Engineer: The target is large ribosomal subunit protein uL29, with this sequence: MAETKKTAKAAVVKTVDDLKKELAEKRNDLLQAKRSRAAGELVNPKALRSLRKDIARLLTQINEKESK

The starting nanobody, numbered sequentially like the target, is: ELQLVESGGGLVQAGGSLTVSCAASGDLSSYKMVGWSRQAPGKERELVAEIYSNGVIVYADTVKGRFTISRDNAKNTLYLQMNSLKPEDTAMYYCAADRGTDDDDDLDHWGQGTQVTVSG

Co-folded model of the target and the binder:
């Protein structure tokens, strides 16, 4: 009974490793956007703010999971 | 005023190991994030590994399981131990420190880089 799957439709619980992969991807996206802006290309400011917000959320989630 | 100097790069055979170091002129422990990025000729710079002040460590998928980032706060030095090196790891490796404020200007602190060349 306890081994029966009950994860259908439940939100996918991301592992620490999944969250770290997302964080690294977002950090890399931010790095590229900042380098593009420094090179004089047009960069959407909303994209920069969105990346910073996503990074902060991911870092908080990872820290909470690792505090166990 | 923070100065970062990378060292330890060189030529190594595929499958080999190498450690690169980043010496800082100031207190690295005061920074929200310290880490490594790399850039191969003709390619975009990419994140390699980061340590956050809260202890979180992240790696790029391409290096996970092979590279280890660490920090020695007493020496103000950041390390990247690279094992199982592949020709694809050939790049200039840069360290960086970020104060972690919402101000993007804090990403101005990085070194001049150290070249790692993997033959094979």
């Amino acid at each position: 009974m306890a081994e029966t799957k009950k994860t259908a439709k439940a939100a996918v619980v991301k592992t620490v490793d999944d969250l770290k992969k997302e964080l690294a991807e977002k950090r890399n996206d931010l790095l590229q956007a900042k380098r593009s802006r420094a090179a004089g290309e047009l960069v959407n400011p909303k994209a920069l703010r969105s990346l910073r917000k996503d990074i902060a959320r991911l870092l908080t989630q990872i820290n909470e999971k690792e505090s166990k | 005023e923070l100065q970062l100097v990378e060292s330890g790069g060189g030529l190594v055979q595929a499958g080999g190991s190498l450690t690169v170091s980043c010496a800082a002129s100031g207190d690295l422990s005061s920074y929200k994030m310290v880490g490594w990025s790399r850039q191969a000729p003709g390619k975009e710079r990419e994140l390699v590994a980061e340590i956050y002040s809260n202890g979180v460590i992240v790696y790029a998928d391409t290096v996970k399981g092979r590279f280890t980032i660490s920090r020695d706060n007493a020496k103000n030095t950041l390390y990247l131990q690279m094992n199982s090196l592949k020709p694809e790891d050939t790049a200039m490796y840069y360290c960086a420190a970020d104060r972690g404020t919402d101000d993007d200007d804090d990403l101005d602190h990085w070194g001049q880089g150290t070249q790692v060349t993997v033959s094979g």

Analyst: All structures and binding outcomes here are computed predictions, not assay measurements.

Engineer: Does the D104->W + L107->D variant bind less or more avidly than the starting design?

Analyst: About equally avidly, by prediction, so the start remains the current lead. In CDR3, D104 gives up a salt bridge to target R37, and tryptophan only brushes target R37, L48 and R49. Binder position 107 loses a glancing contact with target K34. That salt bridge appears dispensable.

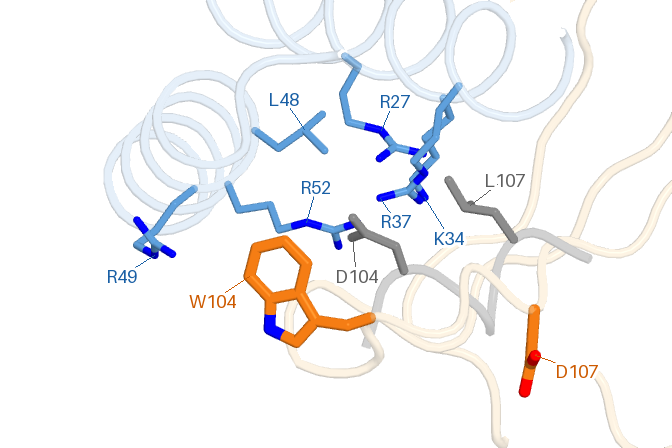
D104->W + L107->D near target K34, R37, L48 and R49, with old side chains gray, new ones orange and target residues blue. In every panel, a dashed line is a polar contact in that particular model; only those that persist from model to model count as bonds in the text.

Engineer: Does V56->I + G100->F + T101->N + L107->P make the binder stickier?

Analyst: No, it is predicted to be about equally sticky, and the lead stays. F100 in CDR3 gains packing against target R27, I55 and L59, while I56 in CDR2 keeps target I62 and N63 but loses L59. Binder N101 and P107 make no lasting contact. Gains and losses may cancel.

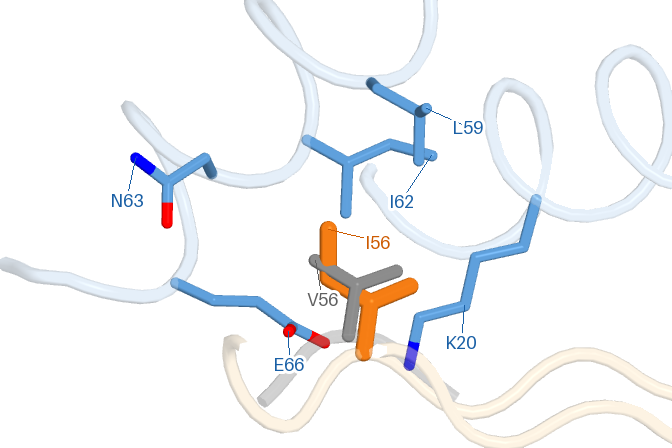
V56->I beside target L59, I62 and N63.

Engineer: If E50->M + D98->E were the only difference from the current lead, would binding remain the same?

Analyst: No, predicted binding increases, and this becomes the current lead. M50 in CDR2 still rests against target R27 but cannot form glutamate's salt bridge. In CDR3, E98 bridges to target R27 and R52, where aspartate reached only R27. Binder V58 slips off target L23. Glutamate's extra reach may help, though neither substitution is tested alone.

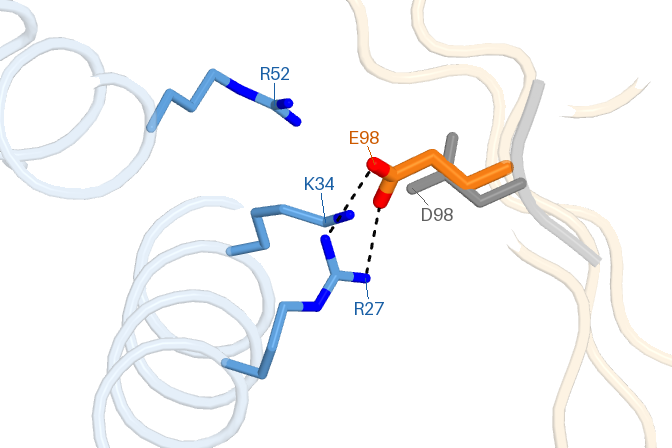
D98->E with target R27, K34 and R52.

Engineer: Any binding penalty from K32->I + D108->A?

Analyst: Yes, a predicted penalty, so both are dropped. K32 in CDR1 only grazes target L59, but D108 in CDR3 forms a salt bridge with target K34. Neither replacement holds a contact, and the lost charge pair seems the likelier cost.

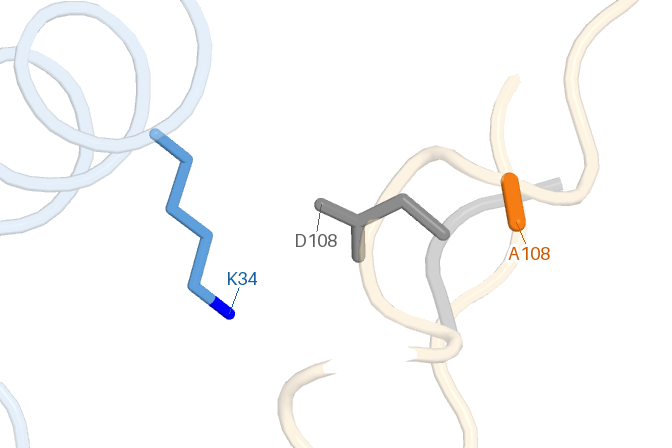
D108->A beside target K34.

Engineer: Consider V58->H + Y59->V. Does it raise, lower or preserve binding?

Analyst: It lowers predicted binding sharply. In the current lead's CDR2, V58 lies against target K20 and Y59 skims target A24. The variant has no reliable modelled placement, so its contacts are unknown. A bulkier, more polar histidine may fit poorly where valine sits.

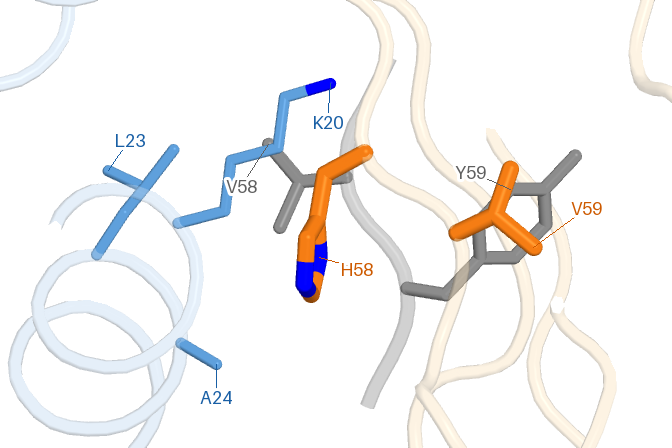
V58->H + Y59->V near target K20, L23 and A24.

Engineer: Does V56->L + V58->T + Y59->F + D106->E bind less or more avidly than the current lead?

Analyst: Less avidly, the prediction says. Binder L56 keeps target I62 but trades L59 and N63 for K20. Binder T58 only brushes target K20 and L23, and F59 still skims target A24. Binder position 106 loses its salt bridge to target R52, merely grazing K34 instead.

Elsewhere, binder Y52 gains packing on target R27 as M50 loses it, N54 leaves target N63, and the I57 backbone loses its hydrogen bond to target K20. Several losses could share the blame.

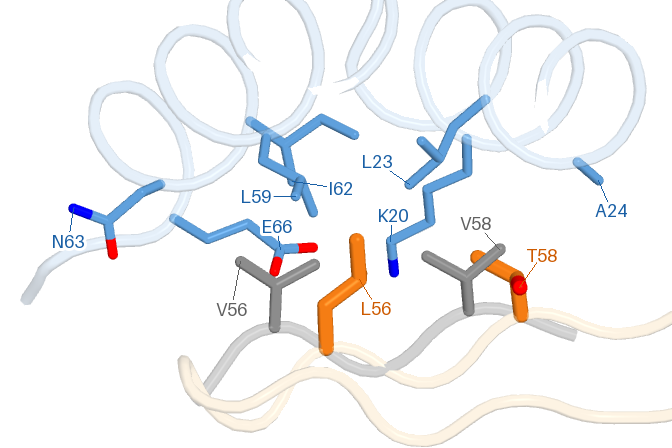
V56->L + V58->T among target K20, L23, L59, I62 and N63.

Engineer: Does M33->Y + Y52->L + N54->Y + V58->E make the binder stickier?

Analyst: No, far less sticky in the prediction, with no dependable bound arrangement. In the lead, binder M33 grazes target R27, Y52 covers target L23 and L59, N54 meets target N63, and V58 meets target K20. Removing an aromatic ring and adding charge beside this largely nonpolar patch could both hurt.

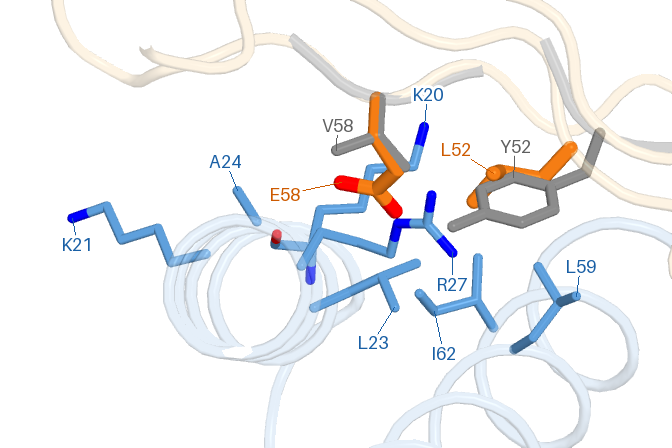
Y52->L + V58->E laid onto the current lead's pose, near target K20, L23 and L59.

Engineer: With only N54->H + D108->S changed, would binding remain the same?

Analyst: No, it is expected to decrease. Binder H54 keeps asparagine's contact with target N63, but S108 loses the salt bridge to target K34. Binder V58 gains target A24, while V56 loses target L59. Removing the charge at 108 again accompanies a decline, which suggests that it matters.

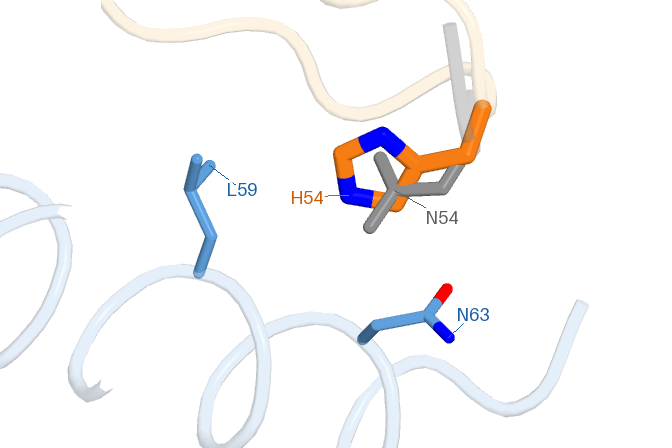
N54->H beside target L59 and N63.

Engineer: Any binding penalty from K32->M + E98->D?

Analyst: Yes, a computed penalty. Binder position 32 swaps a faint touch on target L59 for one on target R52. Binder D98 keeps the bridges to target R27 and R52 and adds packing against R27, while binder V58 regains target L23. These contacts do not explain the decline.

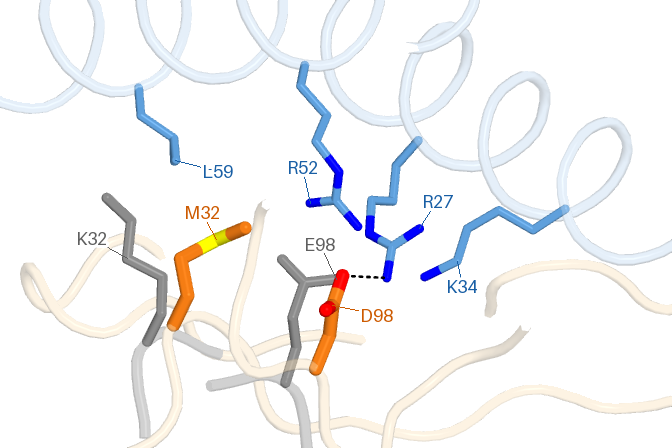
K32->M + E98->D with target R27, R52 and L59.

Engineer: Consider N54->V + E98->Y. Does it raise, lower or preserve binding?

Analyst: It roughly preserves predicted binding, and the lead is unchanged. Binder Y98 lies against target R27 but gives up glutamate's salt bridges. Binder V54 reaches target L59 as well as N63, V58 gains target A24, and framework R45 loses target L31. Added nonpolar packing may offset the missing charge pairs.

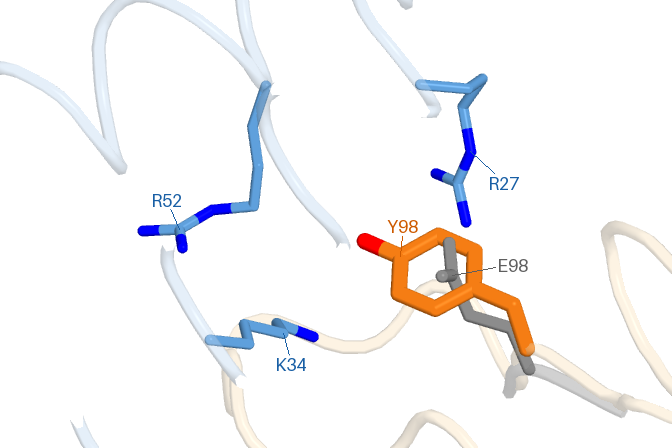
E98->Y near target R27, K34 and R52.

Engineer: Is Y52->F + N54->D + V56->L + I57->L a less or more avid binder than the current lead?

Analyst: Far less avid, by prediction, and it cannot be placed on the target with confidence. In the lead, this CDR2 stretch covers target L23, L59, I62 and N63, and the I57 backbone hydrogen-bonds to target K20. Aspartate may be costly beside those nonpolar residues, since burying a charge strips away its water, but no substitution is isolated.

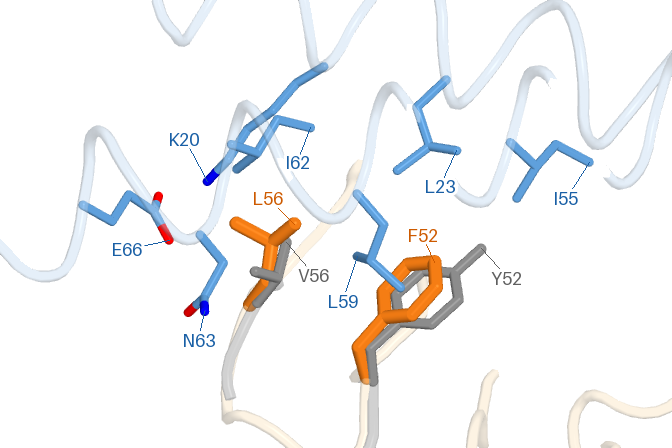
Y52->F + V56->L laid onto the current lead's pose, near target K20, L23, L59 and I62.

Engineer: Does N54->D + I57->V + E98->R + D108->N make the binder stickier?

Analyst: No, it is modelled as much less sticky, without a trustworthy pose. The lead's E98 and D108 pair with target R27, R52 and K34, so reversing one charge and neutralizing the other plausibly spoils that match. The CDR2 substitutions also alter residues that meet target N63 and K20, and may contribute.

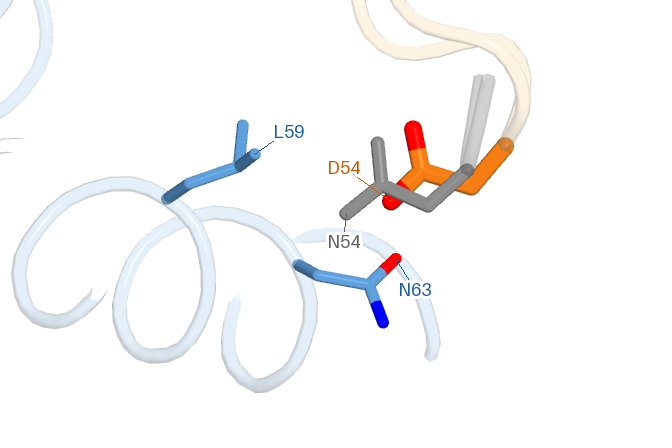
N54->D overlaid on the current lead's pose, beside target L59 and N63.

Engineer: If Y52->R + N54->D + Y59->F + D106->E were the only difference, would binding remain the same?

Analyst: No, predicted binding falls steeply, leaving no credible pose to inspect. Arginine puts a charge where the lead's Y52 covers target L23 and L59. The lead's D106 bridge to target R52 may suffer too, whereas its Y59 has only a light touch on target A24 to lose. Every variant carrying N54->D, next to target N63, fares badly, though always alongside other substitutions.

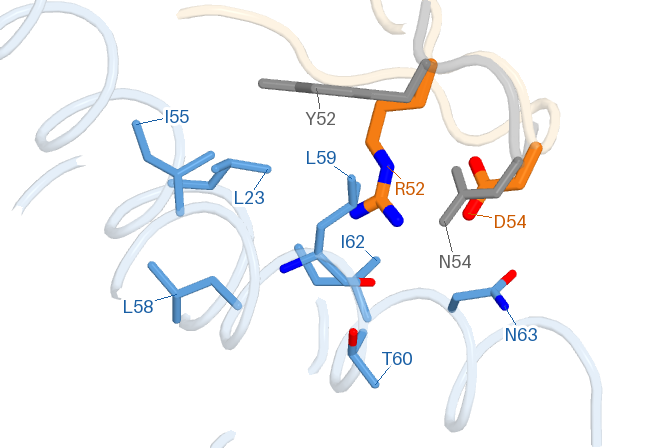
Y52->R + N54->D overlaid on the current lead's pose, near target L23, L59 and N63.

Engineer: Any binding penalty from M33->I + M50->E?

Analyst: None; it is a predicted bonus, and this becomes the current lead. Binder E50 keeps its packing and restores the salt bridge to target R27, which I33 only grazes, as methionine did. Binder V58 gains target L23 and A24, while R45 loses target L31 and N54 loses target N63.

Having both E50 and E98 around that arginine may be favorable. Still, an earlier gain came with removing E50, so I33 could matter too.

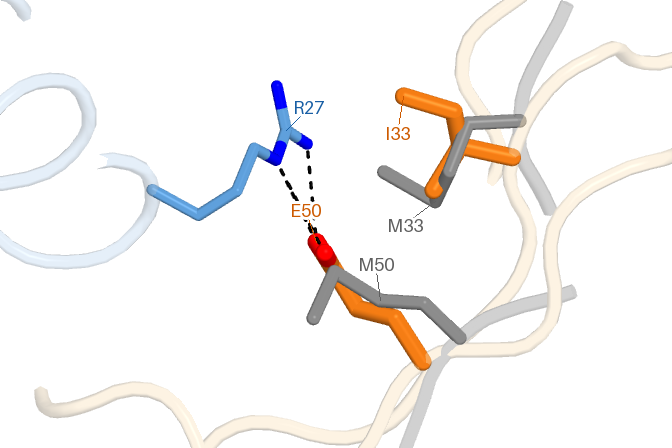
M33->I + M50->E around target R27.

Engineer: Consider E98->D + R99->H. Does it raise, lower or preserve binding?

Analyst: It lowers computed binding. In this lead, binder E98 bridges to target R27 and K34, and aspartate keeps both. Binder position 99 makes no stable contact before or after, so the contacts leave the drop unexplained.

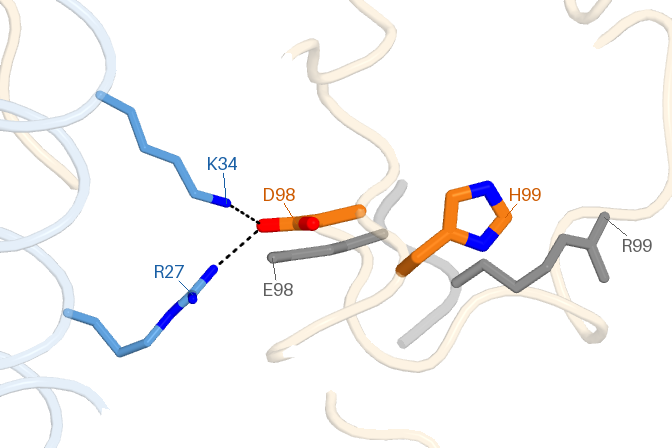
E98->D + R99->H near target R27 and K34.

Engineer: Does V58->L + E98->D bind less or more avidly than the current lead?

Analyst: Less avidly, as modelled. Binder L58 covers target K20, L23 and A24 just as valine does. Binder D98 holds target R27 but loses K34, and framework L47 loses its packing against target N28. Each variant with E98->D declines, which suggests that the longer acid fits better.

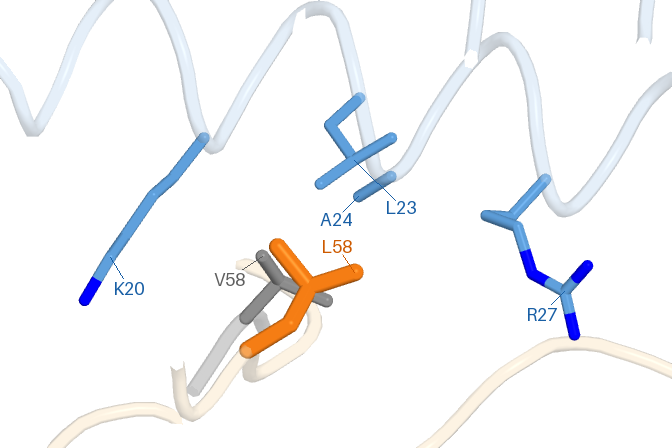
V58->L among target K20, L23, A24 and R27.

Engineer: Does S29->T + Y52->F + V56->I + V58->I make the binder stickier?

Analyst: Yes, it is predicted to be stickier and becomes the current lead. Binder F52 keeps target L23 and L59, I58 keeps target K20, L23 and A24, and both add packing against target R27. Binder I56 retains target I62 but loses L59, and I57 loses its backbone hydrogen bond to target K20. Position 29 in CDR1 has no lasting contact either way.

Fuller nonpolar packing around target R27 may explain the gain, though no single substitution can be credited.

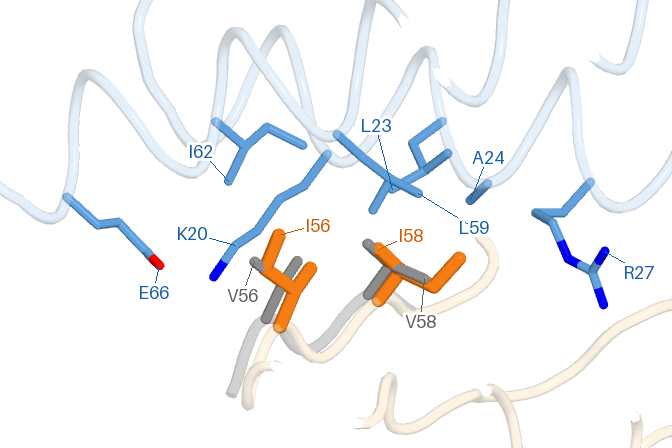
V56->I + V58->I with target K20, L23, A24, R27 and I62.

Engineer: Which design is best overall?

Analyst: That last variant, which is predicted to bind far better than the start and has a confidently modelled interface. It carries S29->T + M33->I + Y52->F + V56->I + V58->I + D98->E, giving: ELQLVESGGGLVQAGGSLTVSCAASGDLTSYKIVGWSRQAPGKERELVAEIFSNGIIIYADTVKGRFTISRDNAKNTLYLQMNSLKPEDTAMYYCAAERGTDDDDDLDHWGQGTQVTVSG

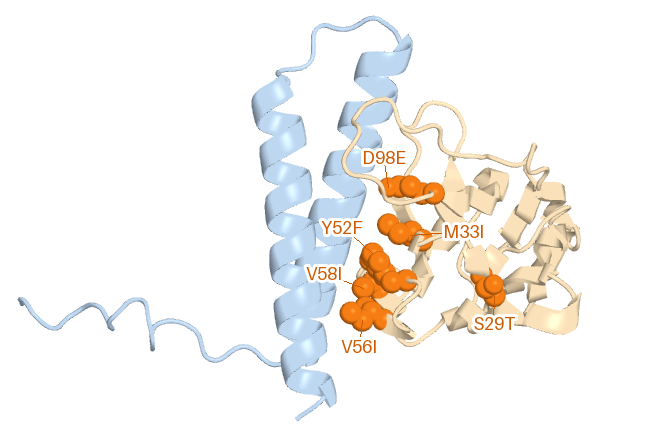
The whole final complex, with the target pale blue, the binder pale orange and side chains that differ from the start as orange spheres.

Engineer: What does this target want from a binder?

Analyst: The predictions favor acids facing the basic residues of its helices. Target R27 is central: binder E50 and E98 form salt bridges to it, while I33, L47, F52 and I58 pack around it. Binder E98 and D108 pair with target K34. Binder D104 ends up bridging to target R52, although it appears replaceable in the starting design.

They also favor nonpolar CDR2 side chains: an aromatic ring at 52 over target L23 and L59, and valine or isoleucine at 56 and 58, against target I62 and the K20 to A24 stretch respectively. The framework contributes too, with backbone hydrogen bonds from R45 and L47 to target Q32 and N28, and W110 against target L31.

They disfavor charged residues at binder positions 52, 54 and 58, polar ones at 58, aspartate or arginine at 98, and loss of the acid at 108. Each of these preferences is inferred from substitutions made in combination.